Student: The target is an endonuclease from Coriobacteriia, with this sequence: MNTNPTLQDRAVEAAARFLEVRGYETLATGWKSPETRGTIDLVARDPESDDLVFVDVSARPNSGAGFGDGRNDRETMELLAVSWLVENDFAESVGVRFDKISMIVVGEDRALLRHHINAFGEA

The starting minibinder is: HDSDYITYYFLIFAKSLAEAERNLADVIAQFPGLRRRVARVRFAESYPERGRTVFTFKVWLRRLPR

Folding the sequences together gives this model.
Amino acid sequence: MNTNPTLQDRAVEAAARFLEVRGYETLATGWKSPETRGTIDLVARDPESDDLVFVDVSARPNSGAGFGDGRNDRETMELLAVSWLVENDFAESVGVRFDKISMIVVGEDRALLRHHINAFGEA
Amino acid sequence: HDSDYITYYFLIFAKSLAEAERNLADVIAQFPGLRRRVARVRFAESYPERGRTVFTFKVWLRRLPR
């Protein structure tokens, strides 16, 4: 039984808070598509561009291996984003961005965080 | 030019800014790679999370020369 949040759950919540203090609006966390396998860790709106930002969140204990790559590849992120947009009545013309937030947990009360904007879709 | 640095944030749960600062210093000291590369540290903000306070610090690390 899951009586406590997992490391991943806590990381997603921390990522959401990190973006919120930077003006982002959190739209969803841990969203599961009814049509497609997989989970979008975090969906947010960037206040400056009005883009919908789909964020893959990874967290690892400090092992010296560096930051993780997250759980979804680019194609999976794109499919999940389409599913989100359809389920939430967003027009296809809305700007979409794919980011990564990676964390390394250091002890019990600390994390190192990197936010990689446009991590999946550079032109 | 900011191309000389990589920016990270440290998120620290603590009871006060002073405690968070000591905690950050300990983490940097624990990791020799960080200790040698850290060029600047700045407190960014604090906010509540899960009934505790998170203190965030923006940290600039020197890129290794190539």

Tutor: All the structures and outcomes here come from computation, not experiment.

Student: If you try Y8A in the binder, what do you anticipate for binding?

Tutor: A large predicted improvement. With Tyr8 in its first strand, the binder has no reliable placement on the target. With Ala8 it settles in, the methyl group resting against the target's Leu112 and Arg114. Tyrosine is probably too bulky for that space. This candidate becomes the parent, the design that replacements are made in and judged against.

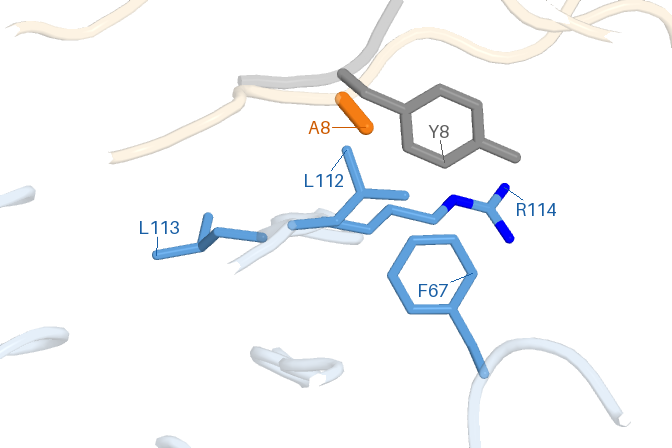
Y8A near the target's Phe67, Leu112, Leu113 and Arg114, with the old side chain gray, the new one orange and target residues blue. Throughout, dashed lines are the polar contacts of just the one model drawn; the discussion ignores those that don't recur across predictions.

Student: Is the E49F candidate worse at binding than the parent?

Tutor: No, it's predicted to be better. Glu49, in the binder's second strand, touches the target's Arg17 but sits near the target's Glu13, which is also negative. Phe49 lies against both, and against the target's Ala14. Trading repulsion for broader packing likely explains the gain, and Phe49 is kept.

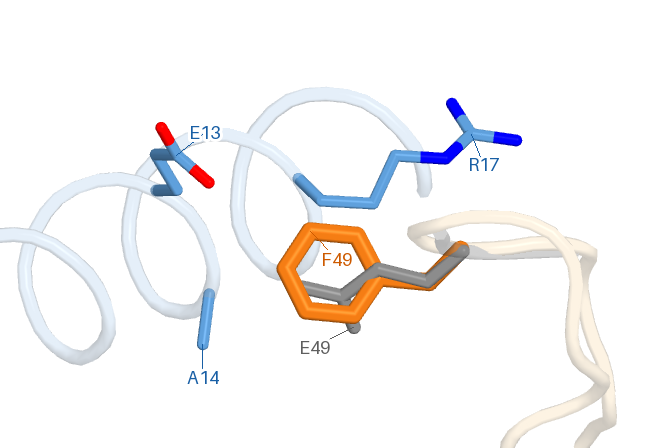
E49F beside the target's Glu13, Ala14 and Arg17.

Student: I'm worried Y9Q with L11D might wreck binding. Should I be?

Tutor: Yes, binding is predicted to worsen greatly. The binder's first-strand Tyr9 and Leu11 make backbone hydrogen bonds to the target's Leu113 and Ala111, while covering its Phe18, Arg22 and Leu113. The candidate can't be placed with confidence. Polar groups probably suit this largely greasy patch poorly, though the two replacements' effects can't be separated.

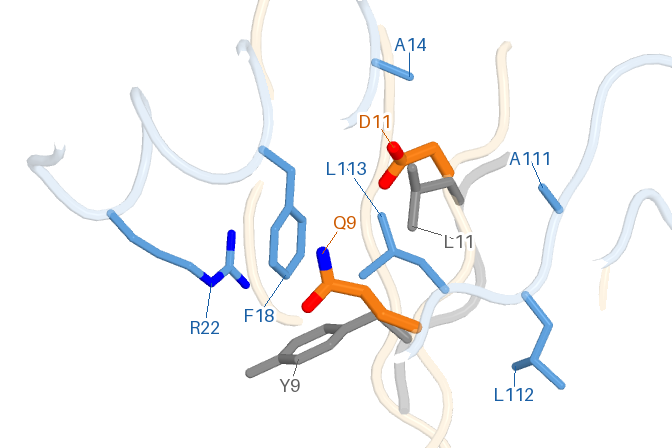
Y9Q and L11D laid onto the parent's pose, near the target's Phe18, Arg22, Ala111 and Leu113.

Student: Does the I6F candidate still hold onto the target as well as before?

Tutor: Yes, about as well, by prediction. Ile6, in the binder's first strand, touches the target's Phe67 and Arg114, whereas Phe6 touches only the arginine. The larger ring brings no advantage, so the parent stays.

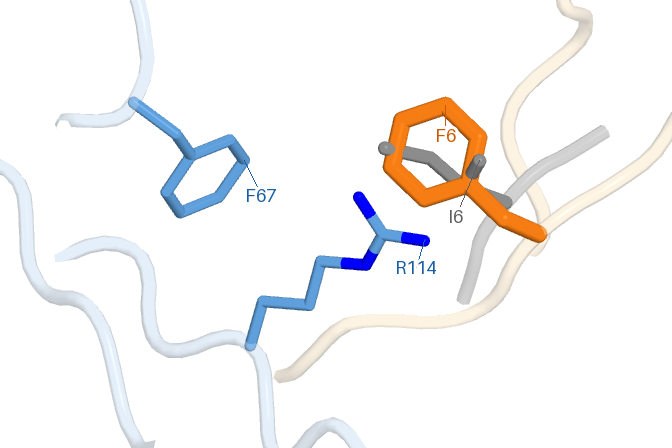
I6F beside the target's Phe67 and Arg114.

Student: What would you anticipate from Y9E?

Tutor: A decline in predicted binding. The binder's Glu9 keeps the backbone bond to the target's Leu113, touches its Phe18 and even forms a salt bridge with its Arg22. Elsewhere, binder Leu11 gains target Phe18, but binder Ala8 and Glu45 lose target Arg114 and Val21, respectively. A charge pair apparently can't make up for the aromatic ring.

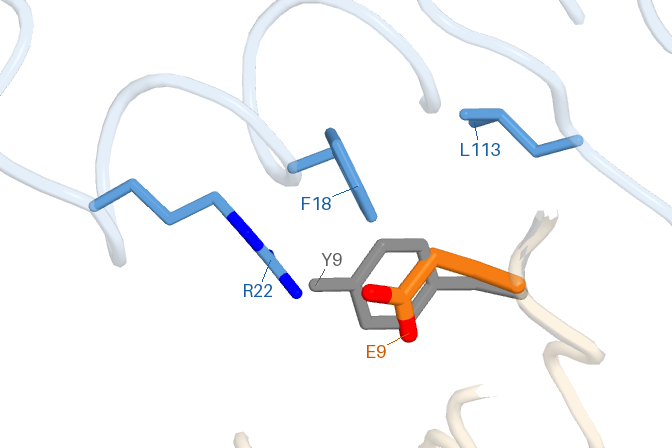
Y9E with the target's Phe18, Arg22 and Leu113.

Student: Does R52F bind worse than the parent?

Tutor: Yes, far worse in the predictions. Arg52, in the binder's third strand, forms a salt bridge with Asp109 in a target loop. Phenylalanine has no charge to offer and finds no lasting contact, which suggests that the bridge matters a great deal.

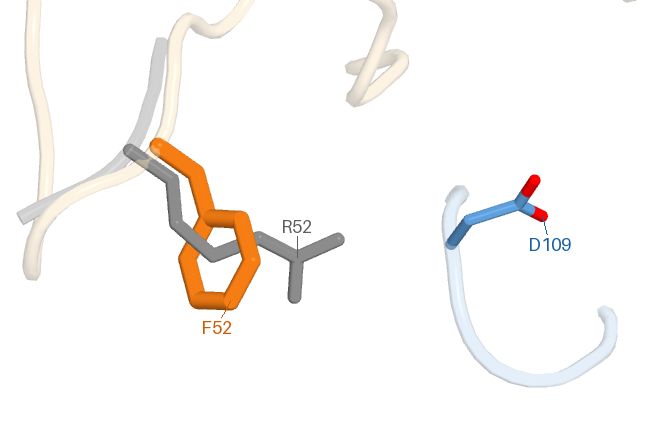
R52F near the target's Asp109.

Student: Should I worry about F13M together with L61F?

Tutor: Yes, binding is expected to weaken. In the binder's first strand, Met13 keeps Phe13's packing and backbone bond with the target's Asp109. In its third, Leu61 only grazes the target's Phe67 and Leu112, while Phe61 rests against that leucine. However, binder Asn23 loses a hydrogen bond to target Arg110, and binder Val27 leaves target Val106. The binder's first helix may shift, but neither replacement can be singled out.

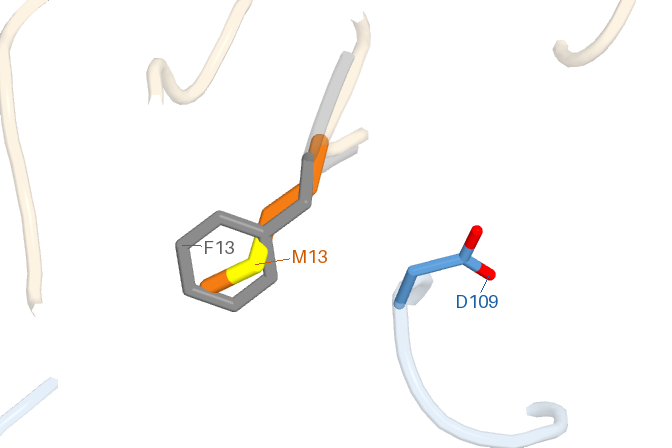
F13M beside the target's Asp109.

Student: Does Y9F hold on as well as the parent?

Tutor: Yes, modelled binding is comparable. The binder's Phe9 keeps tyrosine's contacts with the target's Phe18, Arg22 and Leu113. Given the glutamate result, the ring seems to matter and the hydroxyl seems dispensable. The parent retains Tyr9.

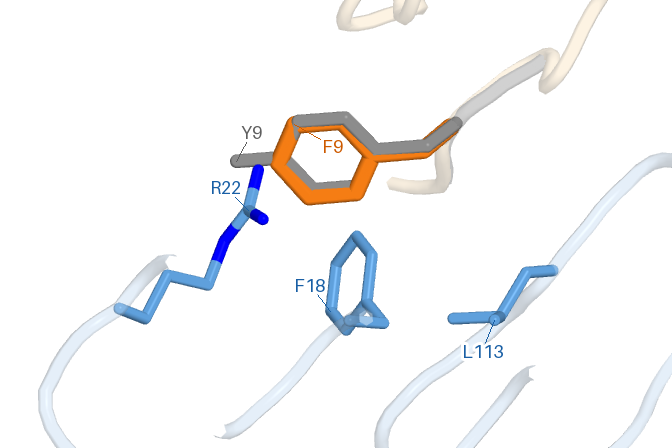
Y9F with the target's Phe18, Arg22 and Leu113.

Student: What outcome do you expect for V59R?

Tutor: A steep predicted decline. Val59, in the binder's third strand, only brushes the target's Leu112, yet with arginine no dependable complex emerges. So light a contact hardly explains that. A long, charged side chain may crowd the interface or disturb the binder's fold.

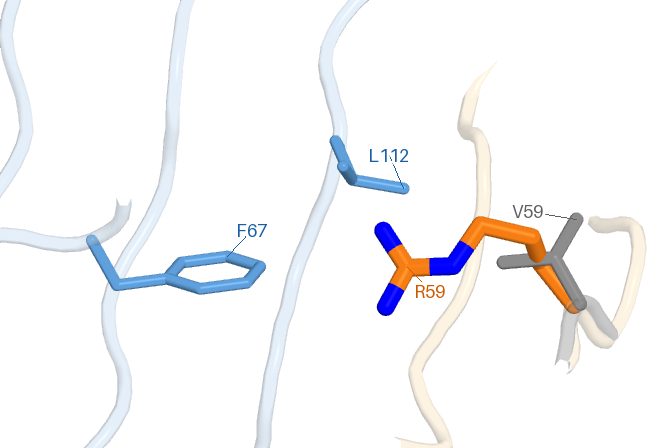
V59R laid onto the parent's pose, near the target's Phe67 and Leu112.

Student: Is the candidate with V27A and F31M worse than the parent?

Tutor: No, it's computed to bind better. In the binder's first helix, Val27 touches the target's Val106 and Arg110, and Ala27 keeps only the latter. In the following loop, binder Phe31 touches only target Val106, while Met31 also reaches the target's Asn62 and Ile104. Target Arg110 gains binder Ile12 and loses its hydrogen bond to binder Asn23. Smaller or more flexible side chains may fit this surface more closely. The credit goes to the pair, and both carry forward.

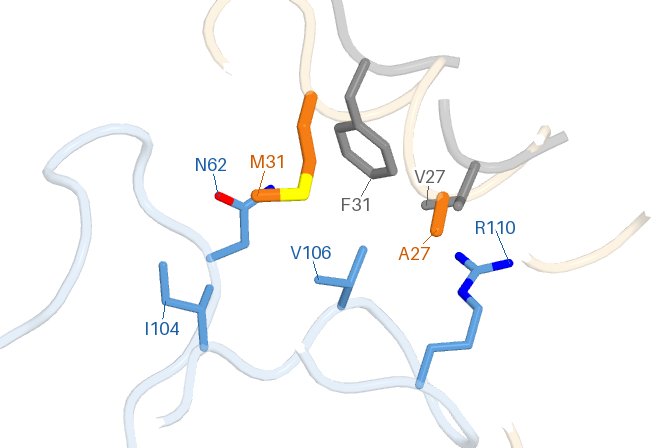
F31M and V27A with the target's Asn62, Ile104, Val106 and Arg110.

Student: I'm worried L34I might spoil binding. Should I be?

Tutor: No, it's predicted to enhance it. Both Leu34 and Ile34, in the binder's second helix, lean on the target's Leu112, but now the binder's Met31 reaches it too. Isoleucine branches closer to the backbone, which perhaps tightens this hydrophobic cluster. This is the new parent.

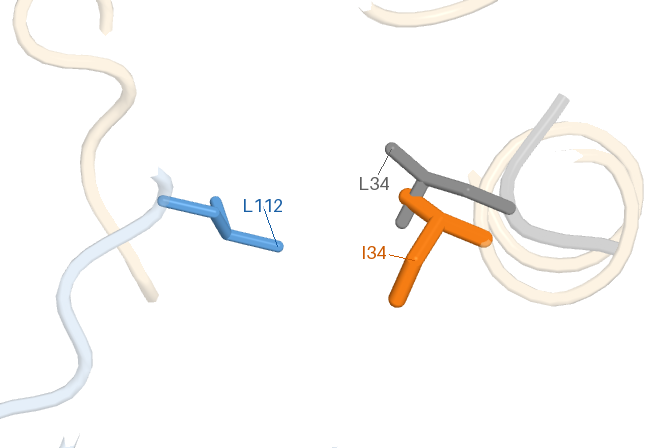
L34I beside the target's Leu112.

Student: Does R50S still hold onto the target as well?

Tutor: Yes, about equally in the model. Arg50, in a binder loop, forms a salt bridge with the target's Glu13 but lies near its positive Arg10. Serine makes no stable contact, so losing both attraction and repulsion may even out. The parent is unchanged.

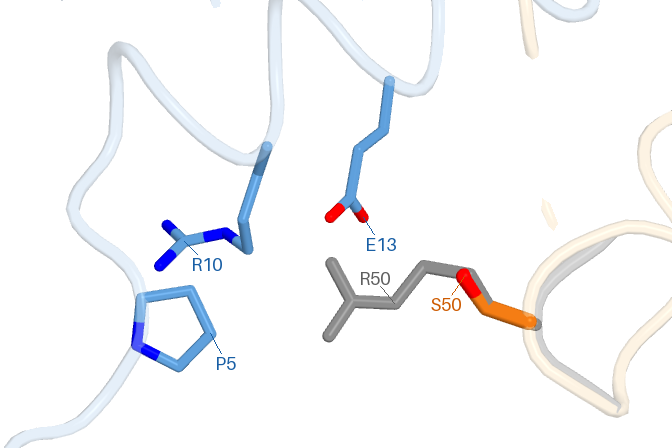
R50S near the target's Pro5, Arg10 and Glu13.

Student: What do you anticipate from F49R plus L61Y?

Tutor: Weaker predicted binding. The binder's Arg49 still touches the target's Ala14 and Arg17, adding a salt bridge to its Glu13 and a hydrogen bond to its Arg10 backbone. Binder Tyr61, like leucine, merely skims target Phe67, and binder Met31 loses target Asn62. Polar bonds may not repay the lost ring, but the tyrosine could also be responsible.

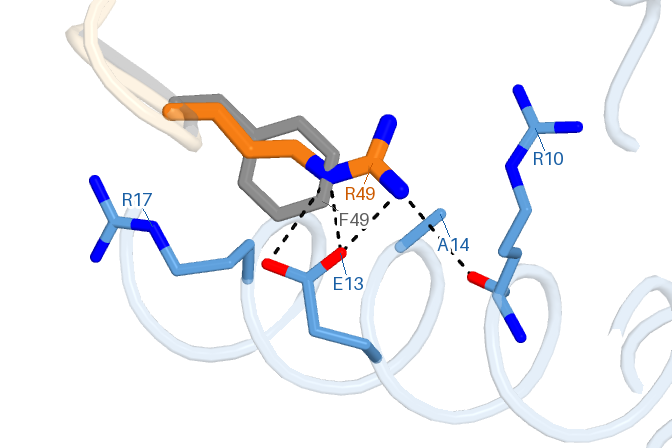
F49R with the target's Arg10, Glu13, Ala14 and Arg17.

Student: Is A8W with R50A worse than the parent?

Tutor: Yes, it's predicted to be much worse. The binder's Trp8 adds target Phe67 to alanine's contacts, while its Ala50 gives up the bridge to target Glu13. Despite some gains elsewhere, binder Ile6 loses target Arg114, and binder Ile12 and Asp26 lose target Arg110. Since R50S is tolerated and Tyr8 fares badly, bulk at position 8 is the likelier cause, though it isn't isolated here.

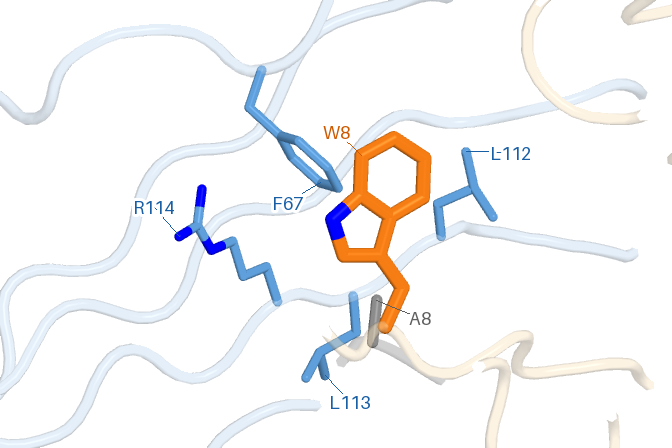
A8W with the target's Phe67, Leu112, Leu113 and Arg114.

Student: Should P48E with R50K worry me?

Tutor: No, it seems to leave predicted binding alone. Position 48, in the binder's second strand, hydrogen-bonds to the target's Arg17 through its backbone, which works with proline or glutamate. Binder Lys50 keeps the bridge to target Glu13 without the close approach to target Arg10. With no clear gain, the parent stays.

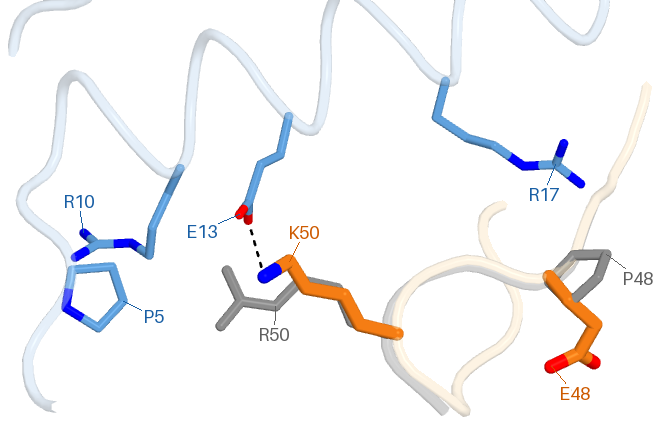
R50K and P48E near the target's Arg10, Glu13 and Arg17.

Student: Does D26S hold on as well as before?

Tutor: Yes, computed binding is about the same. Asp26, in the binder's first helix, forms a salt bridge with the target's Arg110. Serine substitutes a hydrogen bond, which apparently suffices, but it isn't adopted.

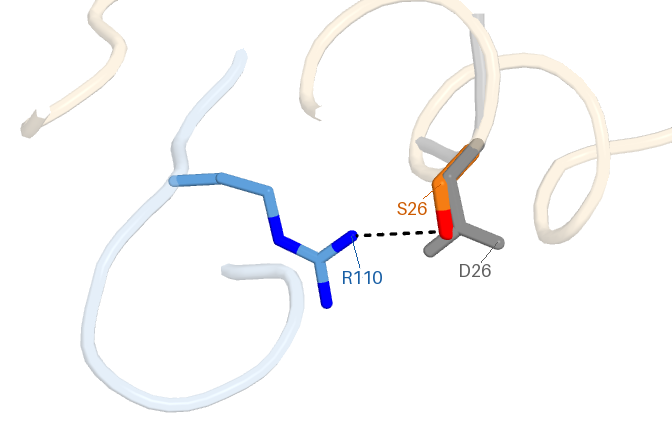
D26S beside the target's Arg110.

Student: Which design is best overall?

Tutor: The one carrying Y8A, E49F, V27A, F31M and L34I. It has a confidently modelled interface and is predicted to bind far better than the start: HDSDYITAYFLIFAKSLAEAERNLADAIAQMPGIRRRVARVRFAESYPFRGRTVFTFKVWLRRLPR

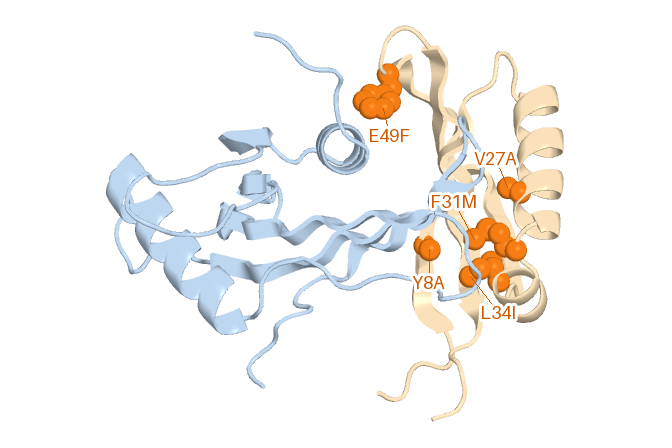
The final complex, with the target pale blue, the binder pale orange and side chains that differ from the start as orange spheres.

Student: So what does this target want from a binder?

Tutor: The predictions favor a strand whose positions 9, 11 and 13 pair with the backbone of the target's Leu113, Ala111 and Asp109. On the binder, they favor a small residue at 8, aromatic rings at 9 and 49 against the target's helical surface, and arginine at 52 facing target Asp109. The binder's Ala27 and Met31 together, along with Ile34, suit the hydrophobic patch around the target's Val106 and Leu112. Binder positions 6, 26, 48 and 50 tolerate some change. Avoid bulk at 8, glutamate at 9 or 49, polar residues at 9 and 11 together, and arginine at 59, and don't assume that a new salt bridge will repay lost packing.